The target was an SH3 domain-containing protein from Streptomyces, possibly represented here by a single domain. The site was a largely looped stretch near its N-terminus, together with neighbouring strand and loop residues, and the binder was a 125-residue nanobody (VHH). All structures and changes in binding were computed by a predictive model, not measured.

Target sequence: MVTAPVASALPAQCAKDDTFPVPLAKTVTSNVNLRKAPGTGSASLGILTKGTKYTAHCLAYKGGTNWYYGKVTSGANKGTWGWAAWDYFRD

Starting nanobody: QVQLQESGGGTVQPGGSLKLSCSAAPELDVSKANSGWFRQAPGQEREFVAGIAATDGSTYYADSVKGRFTISRDNAMNAVYLQMNSVKAEDTAVYYCAAAIVVTVGGRRRFKFYWGQGTQVTVSS

A model of the two together, with the target as the first chain:
């Protein structure tokens, strides 16, 4: 949720009722796939390694767990948007 | 039962000012919630306007409103505000207050999201 220059609209992936009012800064706690959609069956866009910074914008429930949608803000995948299982993050 | 209630909407001339209020029910403590404002004009996608973080009160603004709008929080009144200055026709929209808190359910942390019903702001010359 972006205070970034051209992106005032909510990401199309974010449902109104599951969108964070403030983007959440998160840090990856163990390697996790960044995916095109929520769920372990969705294609991986890359692996976020421990320590990677990520800004979560919304949440979805799939496959018994929650998934963040957001933007990678550090490391090899910086700038990429995608879904990642929320259990792999800390504040 | 209403958890967030917006007020203060109305008609304002371009260049004018308007202050929106969002009152939270007592069970929703705004001092512990990330809170924000969103808006939606007819035929448009809902867009983020401003947010204020629970932790340190850091504020966040969409580029389209930076320097013109100010979000604030009053913990004693359990309320969040949006001061709209130098309004433009493009600010015409329904404005929604939103909040998210972390709760513990069965020993696990979960987000609980709240949205108001919206208040109309119309900028007309």
């Amino acid at each position: 949720m972006v205070t970034a220059p051209v992106a005032s609209a909510l990401p199309a992936q974010c449902a109104k009722d599951d969108t964070f009012p403030v983007p959440l800064a998160k840090t990856v706690t163990s390697n996790v796939n960044l995916r095109k959609a929520p769920g372990t069956g969705s294609a991986s866009l890359g692996i976020l390694t421990k320590g990677t910074k990520y800004t979560a914008h919304c949440l979805a429930y799939k496959g018994g767990t929650n998934w963040y949608y957001g933007k990678v803000t550090s490391g090899a995948n910086k700038g990429t948007w995608g879904w990642a299982a929320w259990d792999y993050f800390r504040d | 039962q209403v958890q967030l209630q917006e007020s203060g909407g109305g008609t304002v001339q371009p260049g004018g000012s308007l202050k929106l209020s969002c009152s939270a029910a007592p069970e929703l403590d705004v001092s512990k919630a990330n809170s924000g404002w969103f808006r939606q004009a007819p035929g448009q996608e809902r867009e983020f306007v401003a947010g204020i973080a629970a932790t340190d009160g850091s504020t966040y603004y969409a580029d389209s409103v930076k320097g013109r709008f100010t979000i604030s929080r009053d913990n004693a009144m359990n309320a969040v505000y949006l001061q709209m200055n130098s309004v433009k026709a493009e600010d015409t929209a329904v404005y929604y207050c939103a909040a998210a808190i972390v709760v513990t359910v069965g020993g696990r942390r979960r987000f609980k999201f709240y949205w108001g019903q919206g208040t109309q702001v119309t900028v007309s010359s």

Numbering runs sequentially along each chain, without an antibody scheme. In the starting complex, the nanobody's framework residues R46 and F48 made backbone hydrogen bonds to target L10 and S8, and its F38 and W115 also lay in the interface. Binder N34 (CDR1) and Y60 (CDR2) rested on target V22. In CDR3, A100 met target P21, F113 lay along target D17 to F20, and F111 contacted a patch formed by target F20, L24, L59, Y68 and W86. Each mutant of the nanobody was compared with the parent sequence, meaning the best design up to that point.

F111R, in CDR3, improved predicted binding and became the parent sequence. The arginine kept only target F20 from the patch that phenylalanine had covered, while binder E47 gained contact with target S8, F48 reached target P23, and R46 was no longer crowded against the like charge of target K16. These framework adjustments may have helped, since the local contacts did not explain the gain.

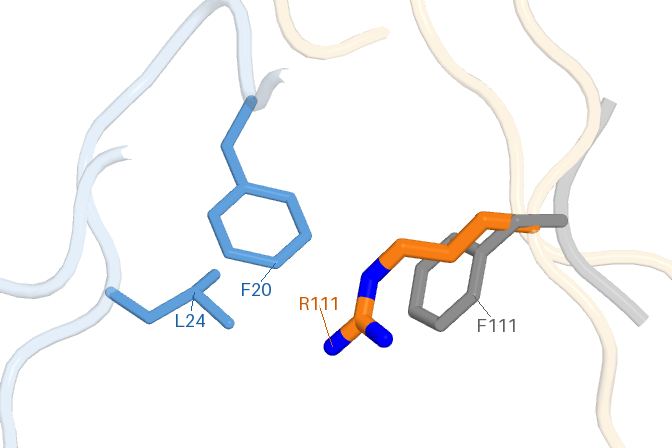
F111R beside target F20 and L24, with the old side chain in gray, the new one in orange and target residues in blue. Only one of the repeated predictions is pictured each time, with dashes for its possible hydrogen bonds; the text goes by what most predictions agree on, which may be fewer bonds.

S35P+Y60R+R111N ranked far worse and was discarded. The complex could not be modelled reliably. In the parent sequence, S35 in CDR1 had grazed target P21 and V22, Y60 had covered V22 and P23, and R111 had touched F20. Proline may have strained the backbone, and a charged arginine seemed a poor substitute for a ring on a nonpolar surface, but the effects were inseparable.

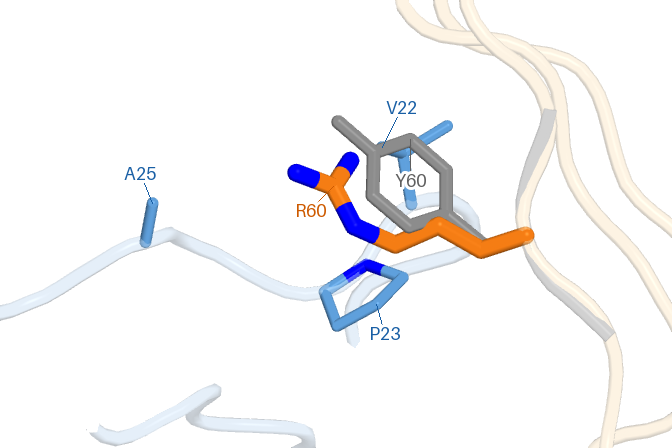
Y60R overlaid on the earlier pose, with target V22, P23 and A25.

Predicted binding fell sharply with G36S+I52W+A100S, which was also dropped. No dependable binding mode emerged. Binder G36 (CDR1) and I52 (CDR2) had skimmed target P21 and V22 respectively, and A100 had sat against P21. All three side chains grew, so crowding around this part of the target loop was a plausible cause.

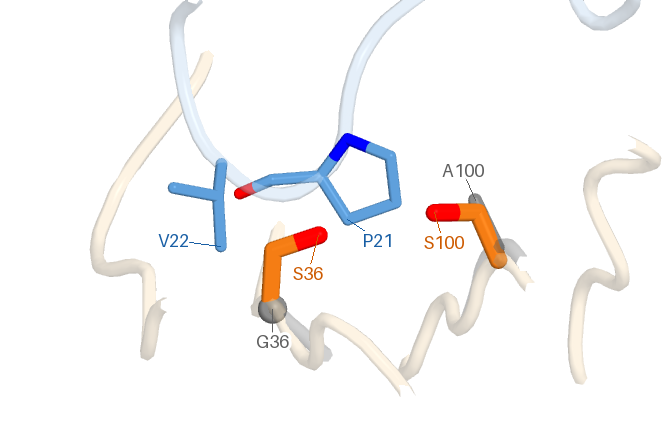
G36S and A100S overlaid on the earlier pose, with target P21 and V22.

S35T+A100Y+R111L strongly underperformed in silico and left the parent sequence in place. Its placement on the target was uncertain. Tyrosine demanded much more room than alanine beside target P21, although the branched threonine near the same proline, or the leucine replacing the arginine at target F20, could also have contributed.

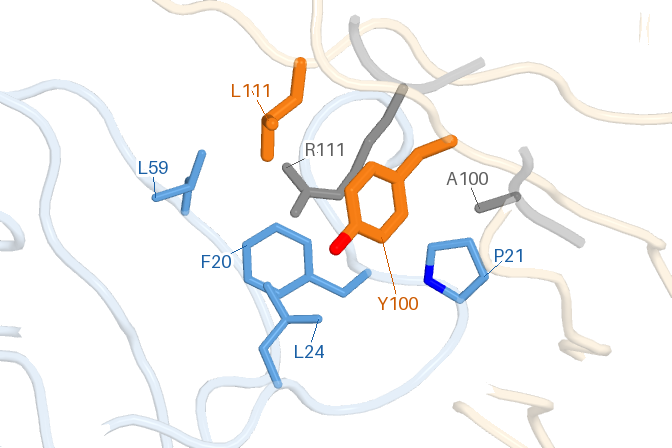
A100Y and R111L with target F20, P21, L24 and L59.

N34H+A98Y+F113W was expected to reduce affinity greatly and was not kept. No convincing complex was obtained. Binder N34 had contacted target V22, A98 in CDR3 had contacted P21, and F113 had fitted along D17, T19, F20 and P21. Enlarging three side chains that already touched the target may have overfilled the interface.

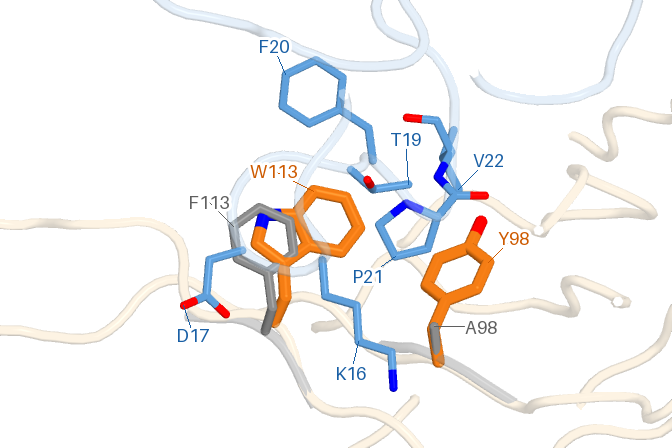
F113W and A98Y overlaid on the earlier pose, with target K16, D17 and T19 to V22.

The mutant I52Q+Y60F+A100G ranked far below the parent sequence and was set aside. Binder F60 preserved the tyrosine's contacts with target V22 and P23, and Q52 remained marginal to V22, but G100 almost lost touch with P21. Removing the alanine methyl group may have loosened that contact, although the mutation was not tested alone.

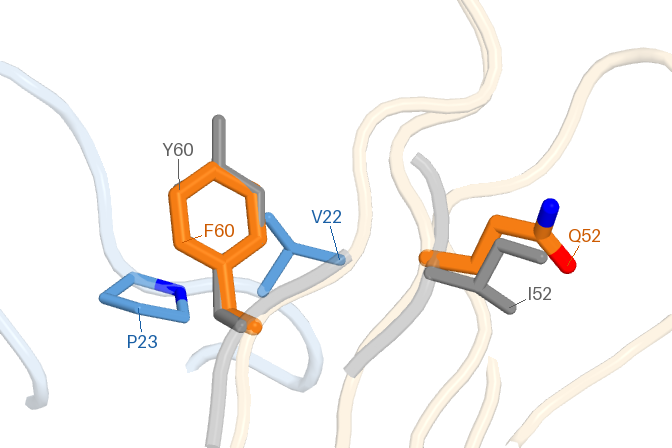
Y60F and I52Q with target V22 and P23.

For N34Y+G36A+R111N, predicted binding was greatly reduced, and the parent sequence stood. The model found no clear orientation for the nanobody. The CDR1 mutations added bulk next to target V22 and P21, while asparagine shortened the side chain that had reached target F20. Either change might have disturbed the fit.

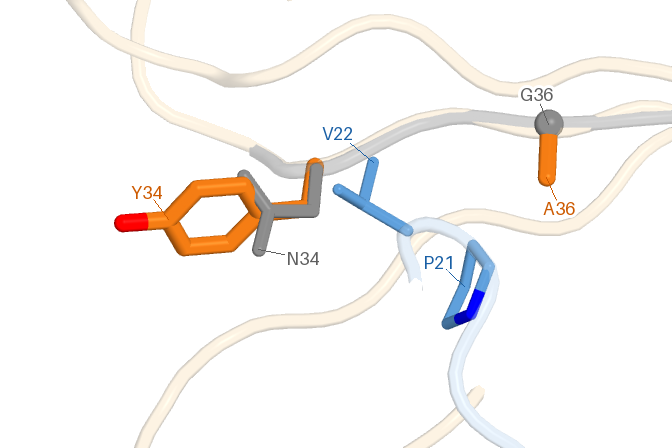
N34Y and G36A overlaid on the earlier pose, with target P21 and V22.

S35N+Y60F+R111W outperformed the parent sequence in silico and replaced it. The nanobody shifted on the target. Where arginine had reached only target F20, W111 also covered L24, L59, Y68 and W86 and formed a hydrogen bond to Y68, as suits a broad aromatic ring with an NH donor. Binder F60 added target V6 to its contacts, whereas N35 stayed peripheral. Binder R46 gave up its hydrogen bonds to the target L10 and C14 backbone and gained a salt bridge to D17. Tryptophan was the likeliest contributor, but its effect was not isolated.

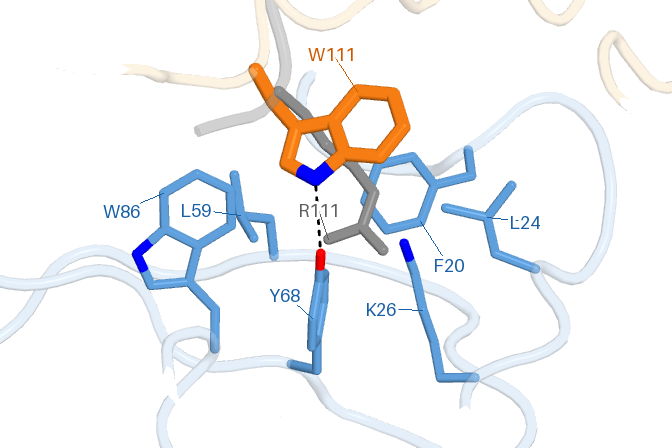
R111W with target F20, L24, K26, L59, Y68 and W86, the old binder overlaid on the new pose.

N34D+F60Y+A100S ranked worse and was not adopted. Binder D34 kept target V22 but lost P21, Y60 lost target V6, and S100 still touched P21, now with a polar side chain facing the nonpolar ring. The salt bridge from binder R46 to target D17 and the hydrogen bond from W111 to target Y68 also disappeared. A poorer fit around P21 was one possible explanation.

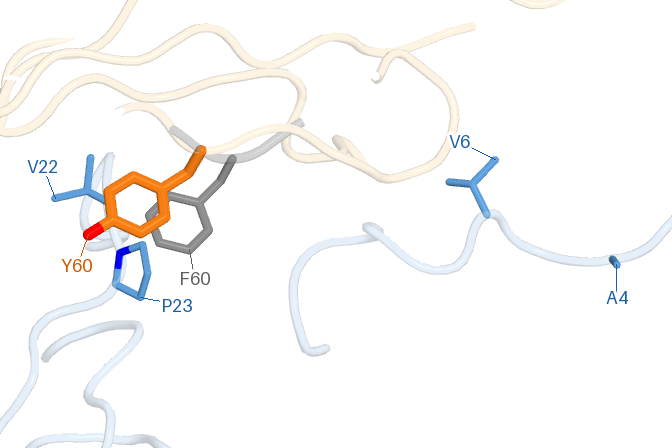
F60Y with target A4, V6, V22 and P23.

Predicted binding was also reduced by N34D+S58A+A100S, so the parent sequence was retained. Position 58 in CDR2 made no consistent contact as either residue. Binder D34 again lost target P21, S100 stayed against it, and R46 lost its salt bridge to target D17. The recurrence pointed to the two mutations shared with the previous mutant, without distinguishing between them.

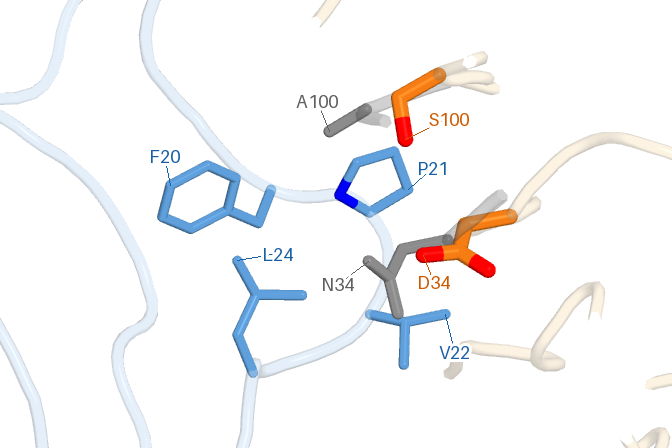
N34D and A100S with target F20, P21, V22 and L24.

F60L+R110K+F113Y underperformed by a wide margin in silico and was rejected. Its binding mode was unresolved. Leucine removed the ring that had spanned target V6, V22 and P23, and tyrosine added a hydroxyl where F113 had fitted against target D18, T19, F20 and L59. Both seemed likelier causes than the conservative CDR3 change at R110, which had only brushed target W86.

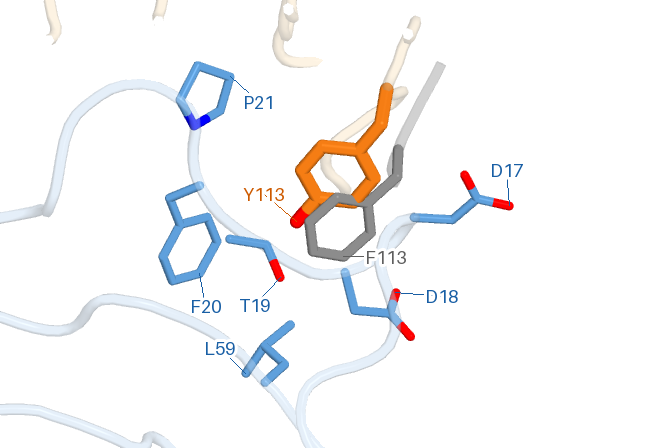
F113Y with target D17 to P21 and L59.

The single mutation A100K was expected to reduce affinity severely and was not carried forward. It was enough by itself to leave the model without a credible complex. Alanine had fitted against target P21, and a long, charged lysine probably found neither room nor a suitable environment there, even with target D17 and D18 nearby in the sequence.

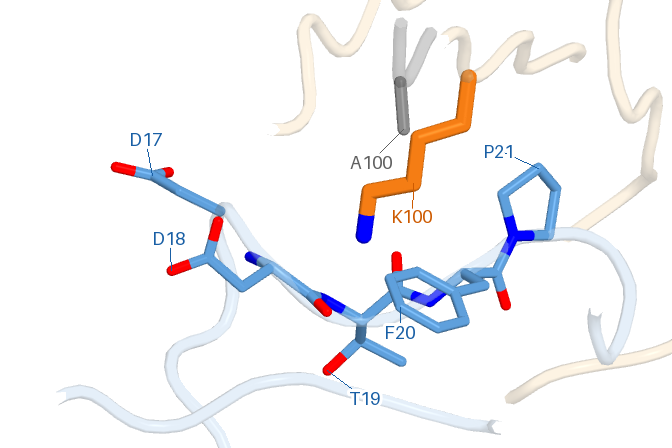
A100K with target D17, D18, T19, F20 and P21.

With R110Q, predicted binding was essentially unchanged, and the parent sequence was kept. Glutamine, like arginine, made only glancing contact with target W86, suggesting that the positive charge mattered little. Binder E47 and F48 lost hydrogen bonds to target S8, while R46 gained one to the target K16 backbone.

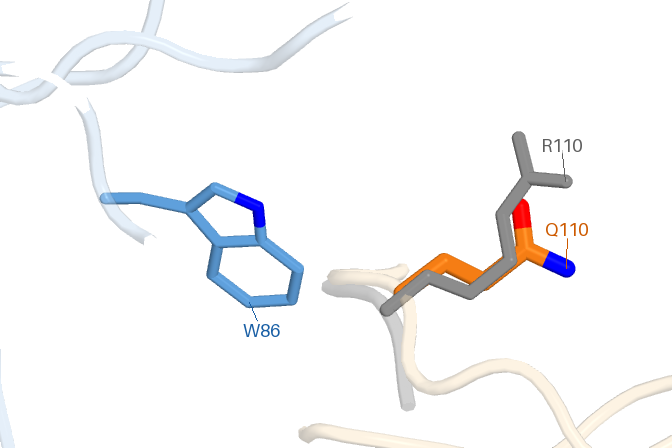
R110Q with target W86.

N34D+N35A+G51T ranked much worse and was abandoned. The nanobody adopted a different pose, in which D34 left target P21 and V22 for a salt bridge with K26, close to the like charge of target D91. Positions 35 and 51 lost their slight contacts with P21 and V22. Because D34 had stayed on V22 in other mutants, the move more plausibly arose from N35A or from the branched threonine replacing glycine in CDR2.

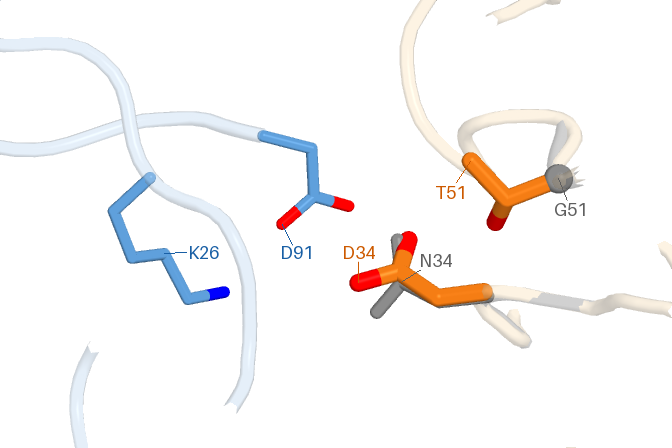
N34D and G51T with target K26 and D91, the old binder overlaid on the new pose.

A large drop in predicted binding followed T59Q+A100F+W111S, which was discarded. The nanobody could not be placed with confidence. Serine removed the ring covering target F20, L24, L59, Y68 and W86, and phenylalanine introduced bulk beside target P21. Either could have accounted for the result, whereas binder T59 in CDR2 had made no lasting contact.

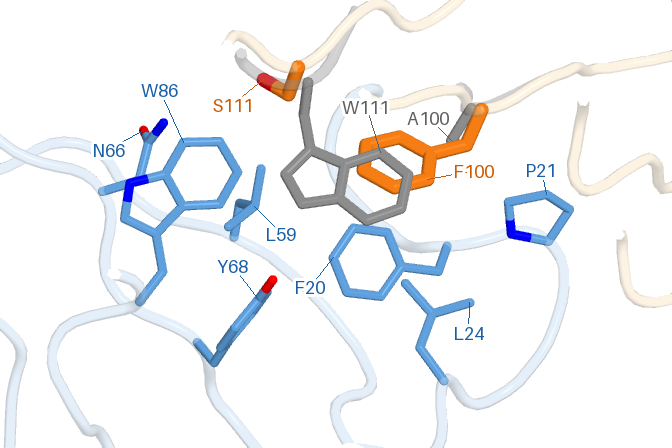
W111S and A100F with target F20, P21, L24, L59, N66, Y68 and W86.

N34D+F60Y+V102L was expected to enhance affinity and became the parent sequence. In CDR3, V102 had made no stable contact, but the longer leucine reached the indole ring of target W86. Binder D34 held both target P21 and V22, although Y60 lost target V6 and R46 lost its salt bridge to target D17. The same N34D+F60Y pair had ranked worse alongside A100S, so the difference lay in keeping A100, adding L102, or both.

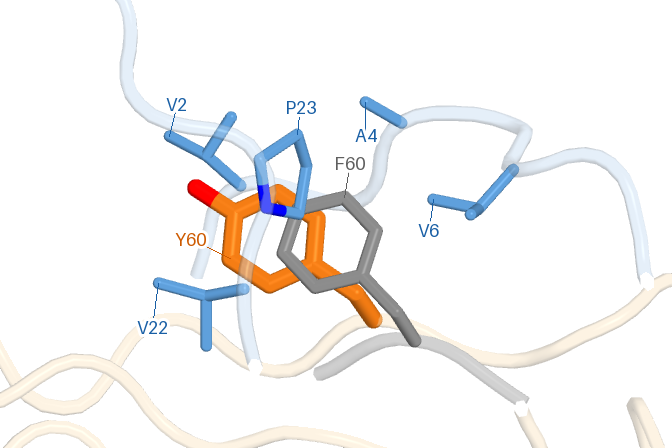
F60Y with target V2, A4, V6, V22 and P23.

D29T, in CDR1, ranked about level with the parent sequence and was not retained. Neither aspartate nor threonine engaged the target consistently, which probably explained why removing the charge made little difference.

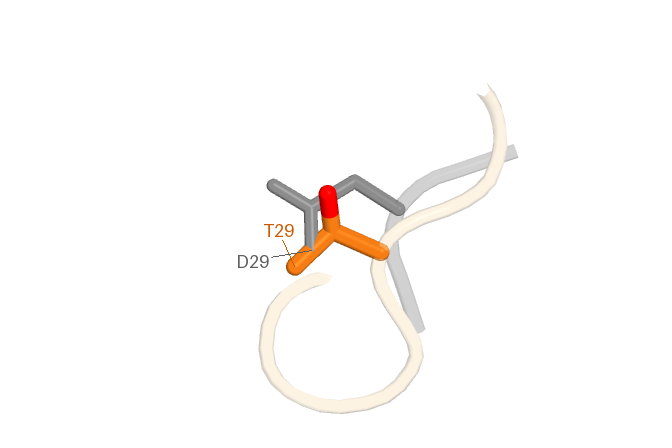
D29T, with no target residue close enough to be drawn.

G51A+I52Y+S58P markedly underperformed in silico and did not displace the parent sequence. No trustworthy pose was found for this CDR2 mutant. Binder G51 had lain at the edge of target P21 and V22, I52 had grazed V22, and S58 had stood clear. Added bulk at the first two positions, or a backbone constrained by proline, may have distorted the binding face.

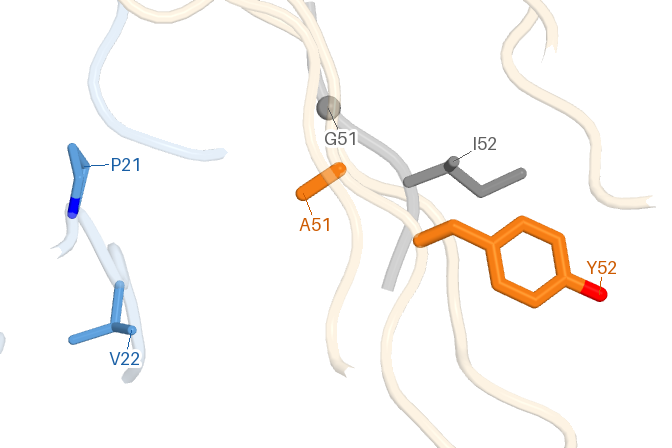
G51A and I52Y with target P21 and V22.

The best design overall differed from the start by N34D+S35N+V102L+F111W, with position 60 returned to tyrosine. It ranked far better than the starting nanobody, and its interface was predicted with confidence.

Final nanobody: QVQLQESGGGTVQPGGSLKLSCSAAPELDVSKADNGWFRQAPGQEREFVAGIAATDGSTYYADSVKGRFTISRDNAMNAVYLQMNSVKAEDTAVYYCAAAILVTVGGRRRWKFYWGQGTQVTVSS

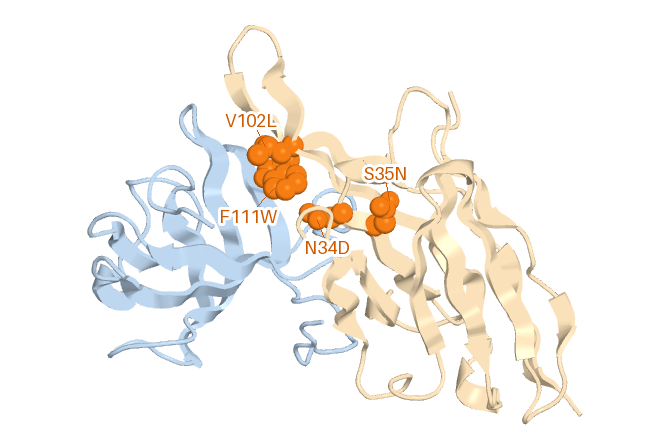
The final complex, with the target in pale blue, the binder in pale orange and side chains that differ from the start as orange spheres.

The predictions favored a binder that fitted closely around target F20 to P23 and covered the adjoining hydrophobic patch. In the best design, W111 lay across target F20, L24, L59 and W86, with L102 and R109 also against W86, although the earlier gain with R111 showed that an aromatic residue at 111 was not obligatory. Alanine was preferred at binder position 100, against target P21, as was phenylalanine at 113, along target D17 to F20. Tyrosine or phenylalanine suited position 60, over target V22 and P23, and asparagine or aspartate suited position 34. The framework completed the interface, with F38 on target L10, T19 and P21, W115 on K16 and D17, an E45 salt bridge to K16 and an F48 backbone hydrogen bond to S8. Binder positions 29 and 110 tolerated the polar replacements tried. The predictions argued most directly against lysine at 100 and, with the caveat that these mutations came in combinations, against other replacements of that alanine, added bulk at 36, 51, 52, 98 or 113, and loss of the ring at 60.